# An antibody Fv against a Gemella DUF2087 protein

Let's begin with the surface our antibody covers. The target is a DUF2087 domain-containing protein from Gemella, and the site spreads across helices and adjoining loops, mixing charged side chains with aliphatic and aromatic ones.

Here is the target: MEEIKVKYFKEGKLMTIPKKEKNKISVLQLVLQMLKEKSLEFTEKELNEAIKEIYPDYSLIRRYLVDYKFLERDNYGKMYKIVGEKDE

And here is the starting Fv: VH: QVQLVQSGAEVKKPGSSVKVSCKASGGFGSSDAIHWVRQAPGQGLEWMGIIQPLIGRNYYNQRFKGRVTITADESTSTAYMELSSLRSEDTAVYYCAREKIGGDSKGALDVWGQGTLVTVSS VL: DIVMTQTPLSLSVTPGQPASISCRSSQSLVYSDGKSLLHWYLQKPGQSPQLLIYEASSRASGVPDRFSGSGSGTDFTLKISRVEAEDVGVYYCMQGLRLPYTFGQGTKLEIK

Every structure here is computed, and every binding outcome is inferred from those structures rather than measured. Binder residues carry HC or LC, for heavy or light chain, and the rest belong to the target. Numbering runs sequentially along each chain. Each variant is built on the current lead and compared with it.

## The edges of the site

We start with LC Q27->N, at a CDR-L1 glutamine that hydrogen-bonds to target N75. Under this mutation, predicted binding is essentially unaffected, and the lead stays. The shorter asparagine only grazes N75, which suggests that the hydrogen bond is worth little.

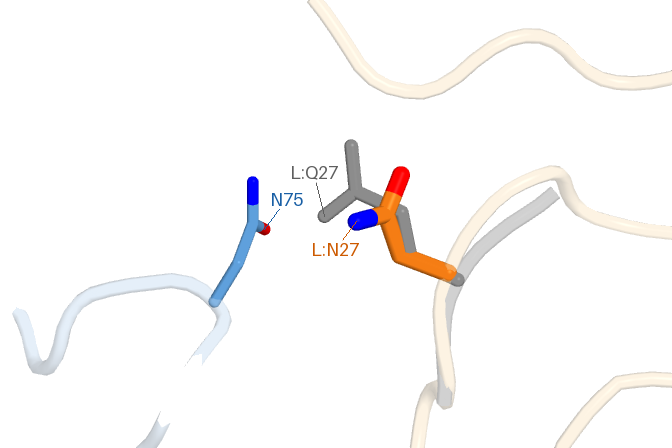
LC Q27->N beside target N75, with the old side chain gray, the new one orange and target residues blue. Throughout, dashed lines are the polar contacts of just the one model drawn; a bond that most other predictions lack is treated as absent in the text.

Over in CDR-H1, HC S31->W replaces a serine resting against target E21. We flag this one as probably looser than the current lead in the prediction, and leave it behind. The tryptophan cannot be placed reliably, so crowding by its large ring is only a guess.

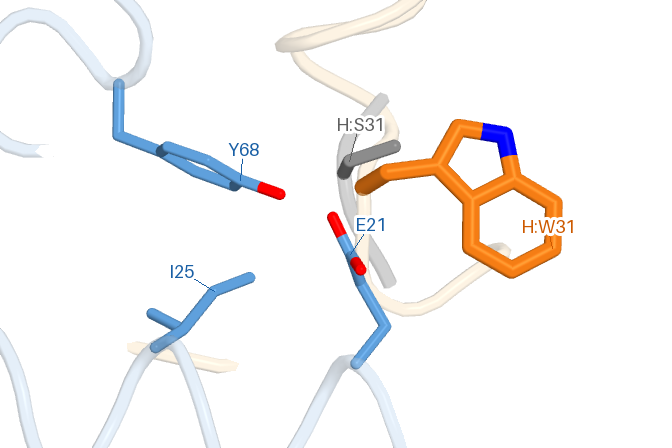
HC S31->W with target E21, I25 and Y68.

Now take LC R98->L in CDR-L3. The arginine lies against target E72, D74 and N75, hydrogen-bonding to N75 and the backbone of R73. When you put leucine here, predicted affinity rises, and this variant becomes the lead. Leucine touches E72 and gives up those hydrogen bonds, while HC S30 gains one to target E21. Losing a positive charge beside acidic residues looks costly, and the contacts don't readily explain the gain. Perhaps arginine pays more to shed water and hold still than its bonds return.

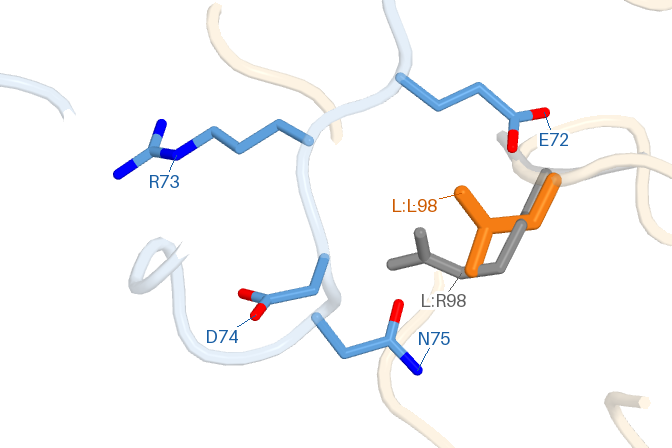
LC R98->L with target E72, R73, D74 and N75.

## The heavy-chain face

In CDR-H3, HC I101->D changes an isoleucine that sits against target Y68 and K69. Carrying aspartate, the binder is expected to attach far less firmly, so isoleucine stays. There is no dependable geometry to inspect, but a carboxylate probably makes a poor partner for a tyrosine ring and the hydrocarbon stem of a lysine.

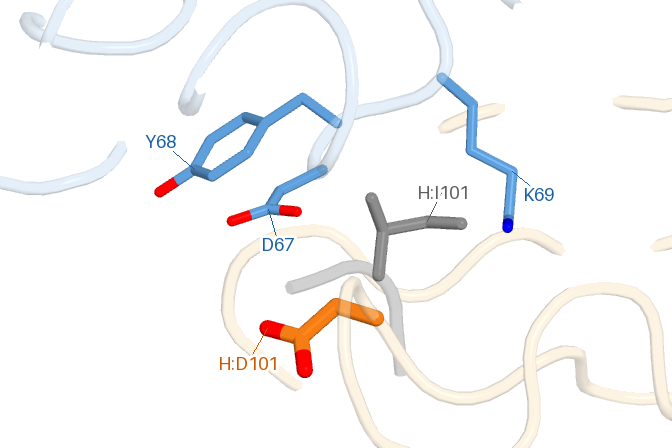
HC I101->D with target D67, Y68 and K69.

Next is HC S31->D, where the lead's serine now hydrogen-bonds to target E21. Under this mutation, modelled binding is about the same, and we keep the serine. Aspartate puts a negative charge near E21, and HC S30 loses its hydrogen bond to that residue. Both sound unfavorable, so this edge may be exposed enough for water to soften them.

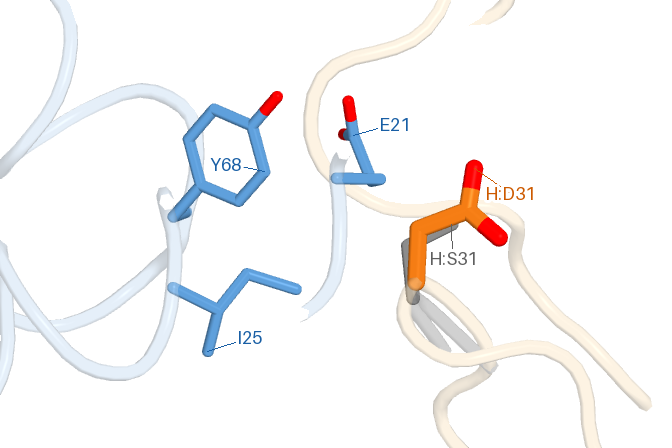
HC S31->D with target E21, I25 and Y68.

What about HC G102->W? This CDR-H3 glycine makes only glancing contact with target D67. The prediction flags the variant as probably far looser than the lead, and it is dropped. Its bound arrangement is uncertain. The loop may need glycine's backbone freedom, or there may simply be no room for an indole.

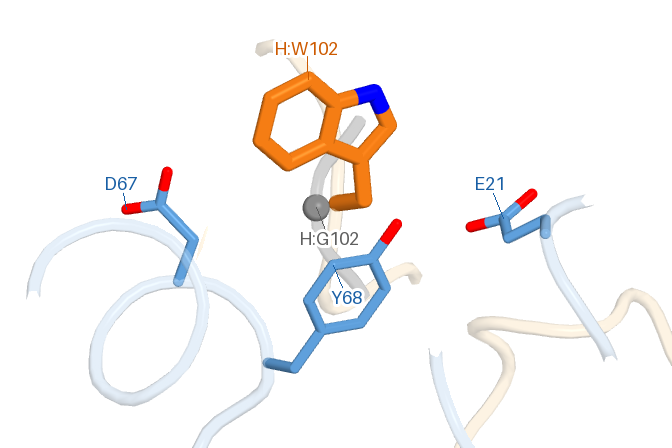
HC G102->W with target E21, D67 and Y68.

HC R57->W takes us to CDR-H2, where arginine leans on target F70 and hydrogen-bonds to the backbones of K69 and V83. When you put tryptophan in, computed affinity falls, so arginine remains. The ring touches V83, but the backbone bonds and the F70 contact are gone. The site seems to suit a long, flexible donor that can reach backbone carbonyls.

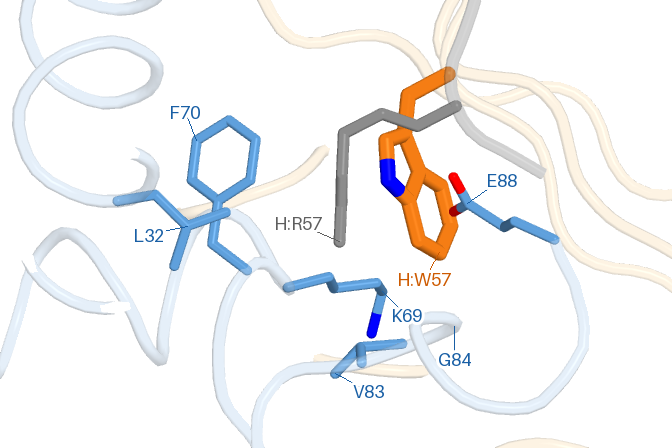
HC R57->W with target residues including K69, F70, V83 and G84.

Back in CDR-H3, HC E99->L replaces a glutamate that forms a salt bridge with target K69. Carrying leucine, the binder is predicted to hold on far less firmly, and the lead is unchanged. No trustworthy structure emerges, but the likely cost is leaving that lysine in the interface without its countercharge.

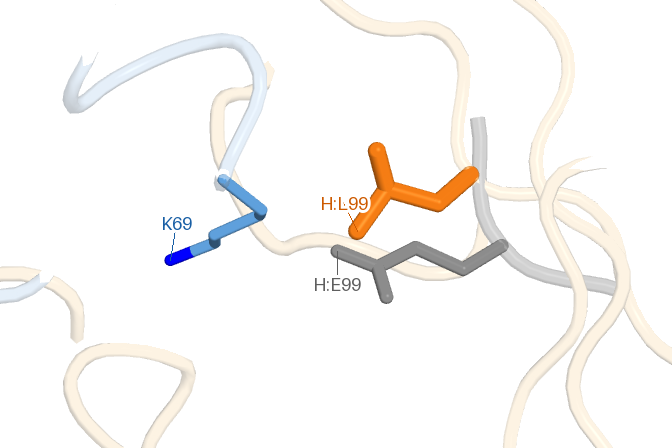
HC E99->L with target K69.

With HC I101->Y, we revisit the isoleucine against target Y68 and K69. Under this mutation, predicted binding is far worse, and again isoleucine stays. We can't say with confidence where the tyrosine sits. Taken with the aspartate result, this suggests a snug, nonpolar spot that accepts neither a negative charge nor a large ring.

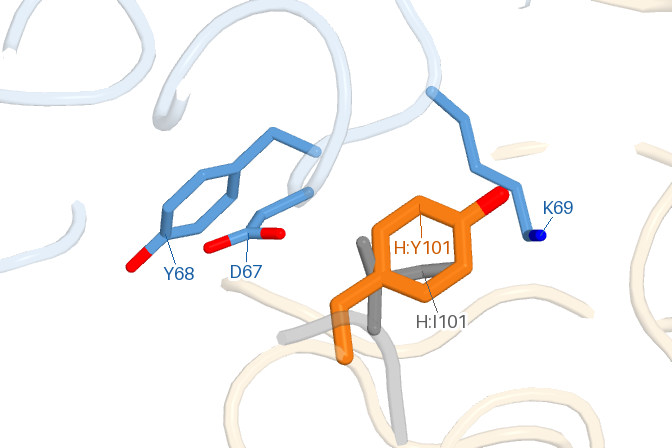
HC I101->Y laid onto the earlier design's pose, with target D67, Y68 and K69.

## CDR-L1 and the heavy-chain loops along the helices

Consider LC Q27->H, at the glutamine that touches and hydrogen-bonds to target N75. We flag it as probably indistinguishable from the lead in predicted binding, and don't carry it forward. Histidine settles against target Y76. LC S28 also meets Y76, adding a backbone hydrogen bond, and the LC V30 backbone bonds to N75. Apparently this edge can trade one set of contacts for another at little net cost.

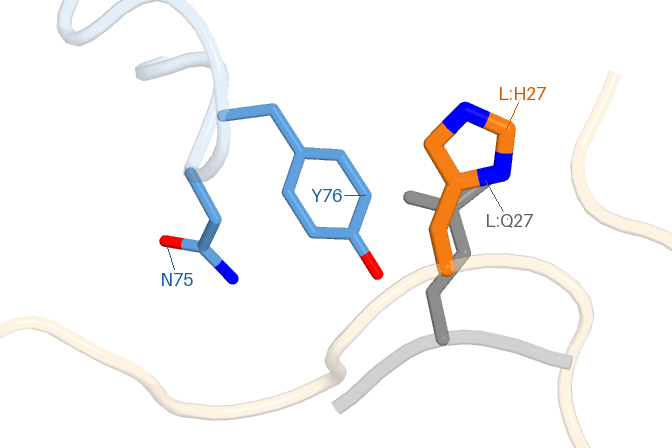
LC Q27->H with target N75 and Y76.

Further along CDR-L1 comes LC S32->L, at a serine that scarcely reaches target R73. When you put leucine there, modelled affinity rises, and we have a new lead that also keeps LC R98->L. The new side chain nestles against target R63, V66 and R73, probably filling space between the valine and the arginine stems. Elsewhere, LC S28 and the LC V30 backbone engage target N75, HC I55 loses touch with target F70, and HC K106 comes close to target R63.

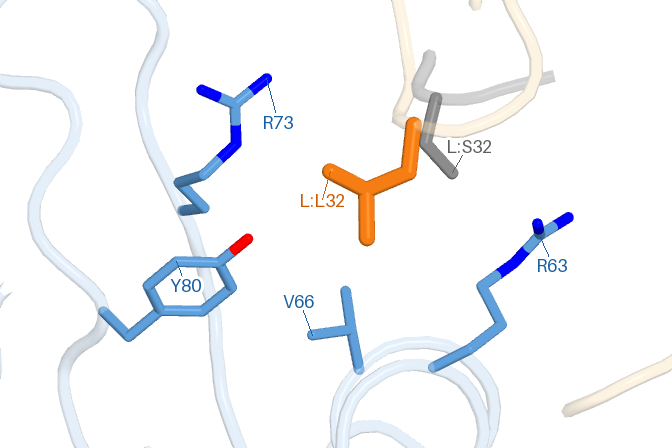
LC S32->L with target R63, V66, R73 and Y80.

HC K106->E reverses the charge of that CDR-H3 lysine, now near the likewise positive target R63. Carrying glutamate, the binder is expected to attach far less firmly, so lysine stays. The variant has no reliable placement, and the lead's contacts don't explain the result. One possibility is repulsion from target D67, which the lysine touches in the starting design.

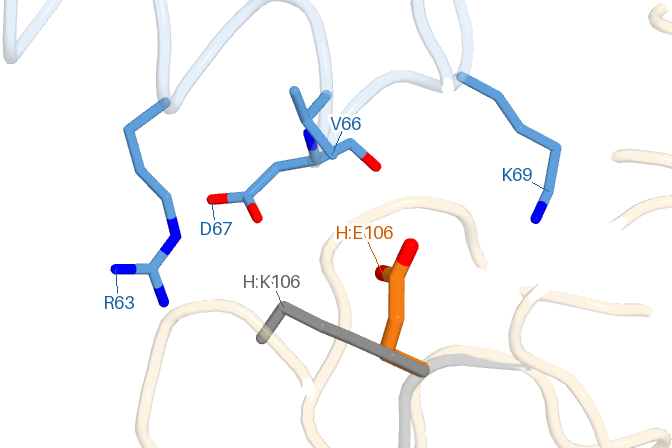
HC K106->E laid onto the earlier design's pose, with target R63, V66, D67 and K69.

In CDR-H1, HC S30->A removes a hydroxyl that hydrogen-bonds to target E21. Under this mutation, computed binding is about unchanged, and the lead stands. Alanine still rests against E21, so the hydrogen bond appears dispensable.

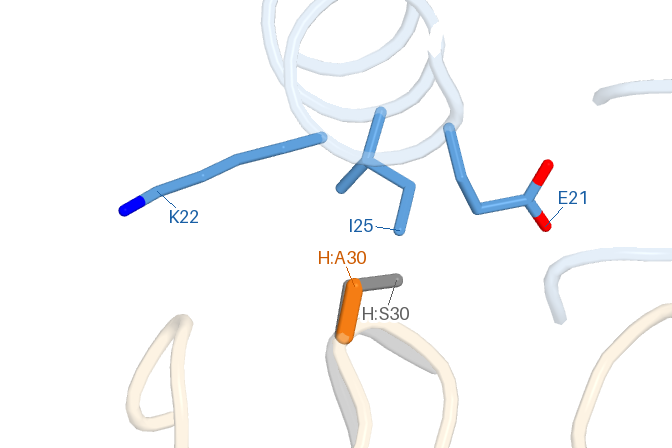
HC S30->A with target E21, K22 and I25.

LC L32->R changes the leucine lying among target R63, V66 and R73. The prediction flags this one as probably far looser, and we keep leucine. Arginine forms a salt bridge with target D67, but also presses its charge against R63. LC Y31 loses its hydrogen bond to the D67 backbone, LC S28 leaves N75, and HC K106 is no longer near R63. Repulsion and disturbed neighbors plausibly outweigh the new bridge.

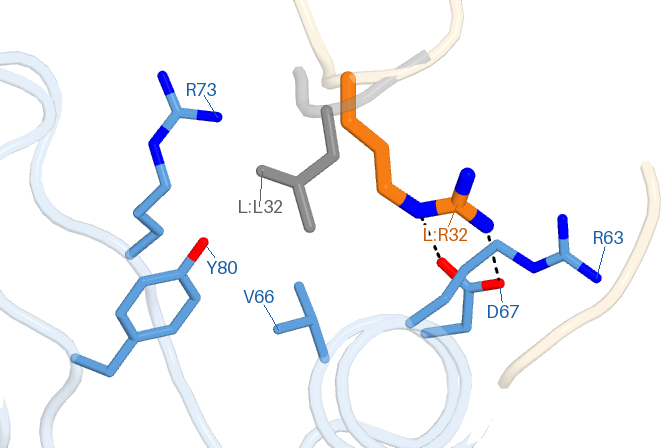
LC L32->R with target R63, V66, D67, R73 and Y80.

LC L32->Y starts from the same leucine and the same contacts. When you put tyrosine in, predicted affinity falls, so leucine stays. The ring keeps target R63, V66 and R73, adds Y80, and hydrogen-bonds to R62 and Y80. HC L54 and HC I55 gain contact with target K22 and F70, respectively, while LC S28 loses N75 and LC L98 loses D74. The contacts give no clear explanation, though the larger ring may shift how the light chain sits.

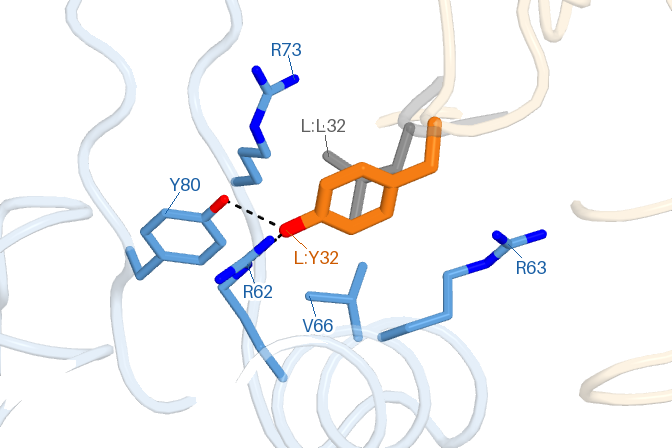
LC L32->Y with target R62, R63, V66, R73 and Y80.

Now consider HC I101->L, which moves the branch point of the side chain against target Y68 and K69. Carrying leucine, the binder is predicted to attach more firmly, and this variant becomes the lead. Leucine touches the same residues, while HC S31 gains contact with target E21, and HC L54 with K22 and I25. Its shape may let the heavy chain settle closer while keeping the size and nonpolar character that aspartate and tyrosine give up.

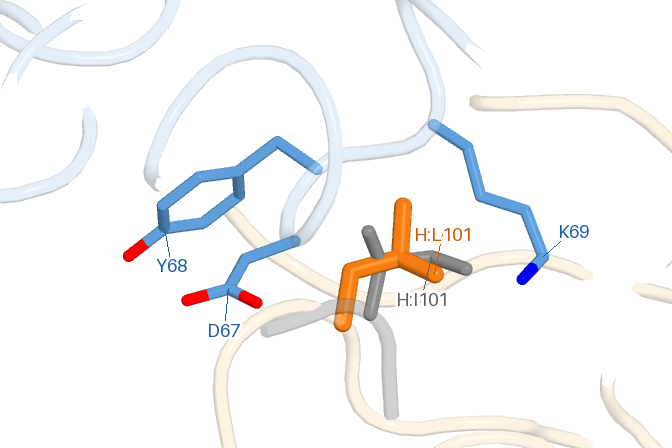
HC I101->L with target D67, Y68 and K69.

## The whole interface

The best design overall combines LC R98->L/LC S32->L/HC I101->L. Its predicted binding is far better than that of the start, and its interface is modelled with confidence.

Here is its sequence: VH: QVQLVQSGAEVKKPGSSVKVSCKASGGFGSSDAIHWVRQAPGQGLEWMGIIQPLIGRNYYNQRFKGRVTITADESTSTAYMELSSLRSEDTAVYYCAREKLGGDSKGALDVWGQGTLVTVSS VL: DIVMTQTPLSLSVTPGQPASISCRSSQSLVYLDGKSLLHWYLQKPGQSPQLLIYEASSRASGVPDRFSGSGSGTDFTLKISRVEAEDVGVYYCMQGLLLPYTFGQGTKLEIK

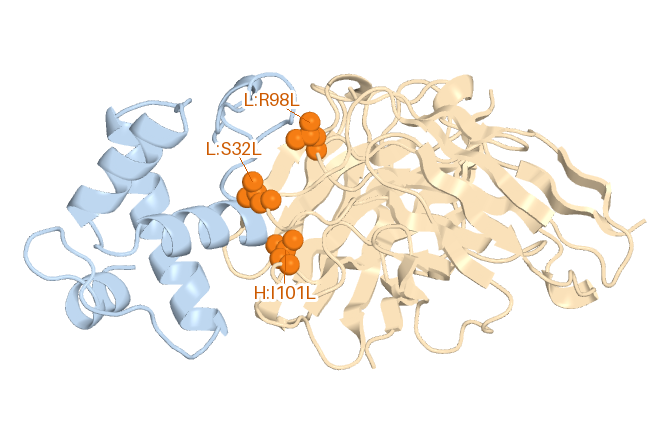
The whole final complex, with the target pale blue, the binder pale orange and side chains that differ from the start as orange spheres.

So what does this target want? At the center, the predictions favor an acidic partner for target K69 at HC E99, with a medium-sized aliphatic side chain at HC 101, leucine ahead of isoleucine. They favor keeping HC R57 for its reach to the target backbone, along with HC G102 and HC K106, although each is compared with only one alternative. LC Y31 and LC Y101 hydrogen-bond to target D67 and K69, respectively, but no variant tests them.

On the light chain, the predictions favor leucine at LC 32 and LC 98, even among charged target residues. LC 27, HC 30 and HC 31 tolerate modest changes without benefit. The predictions argue against tryptophan at HC 31, HC 57 or HC 102, tyrosine at HC 101 or LC 32, acids at HC 101 or HC 106, arginine at LC 32, and leucine in place of the acid at HC 99. On this surface, a side chain that fits appears to matter more than one that merely adds contacts.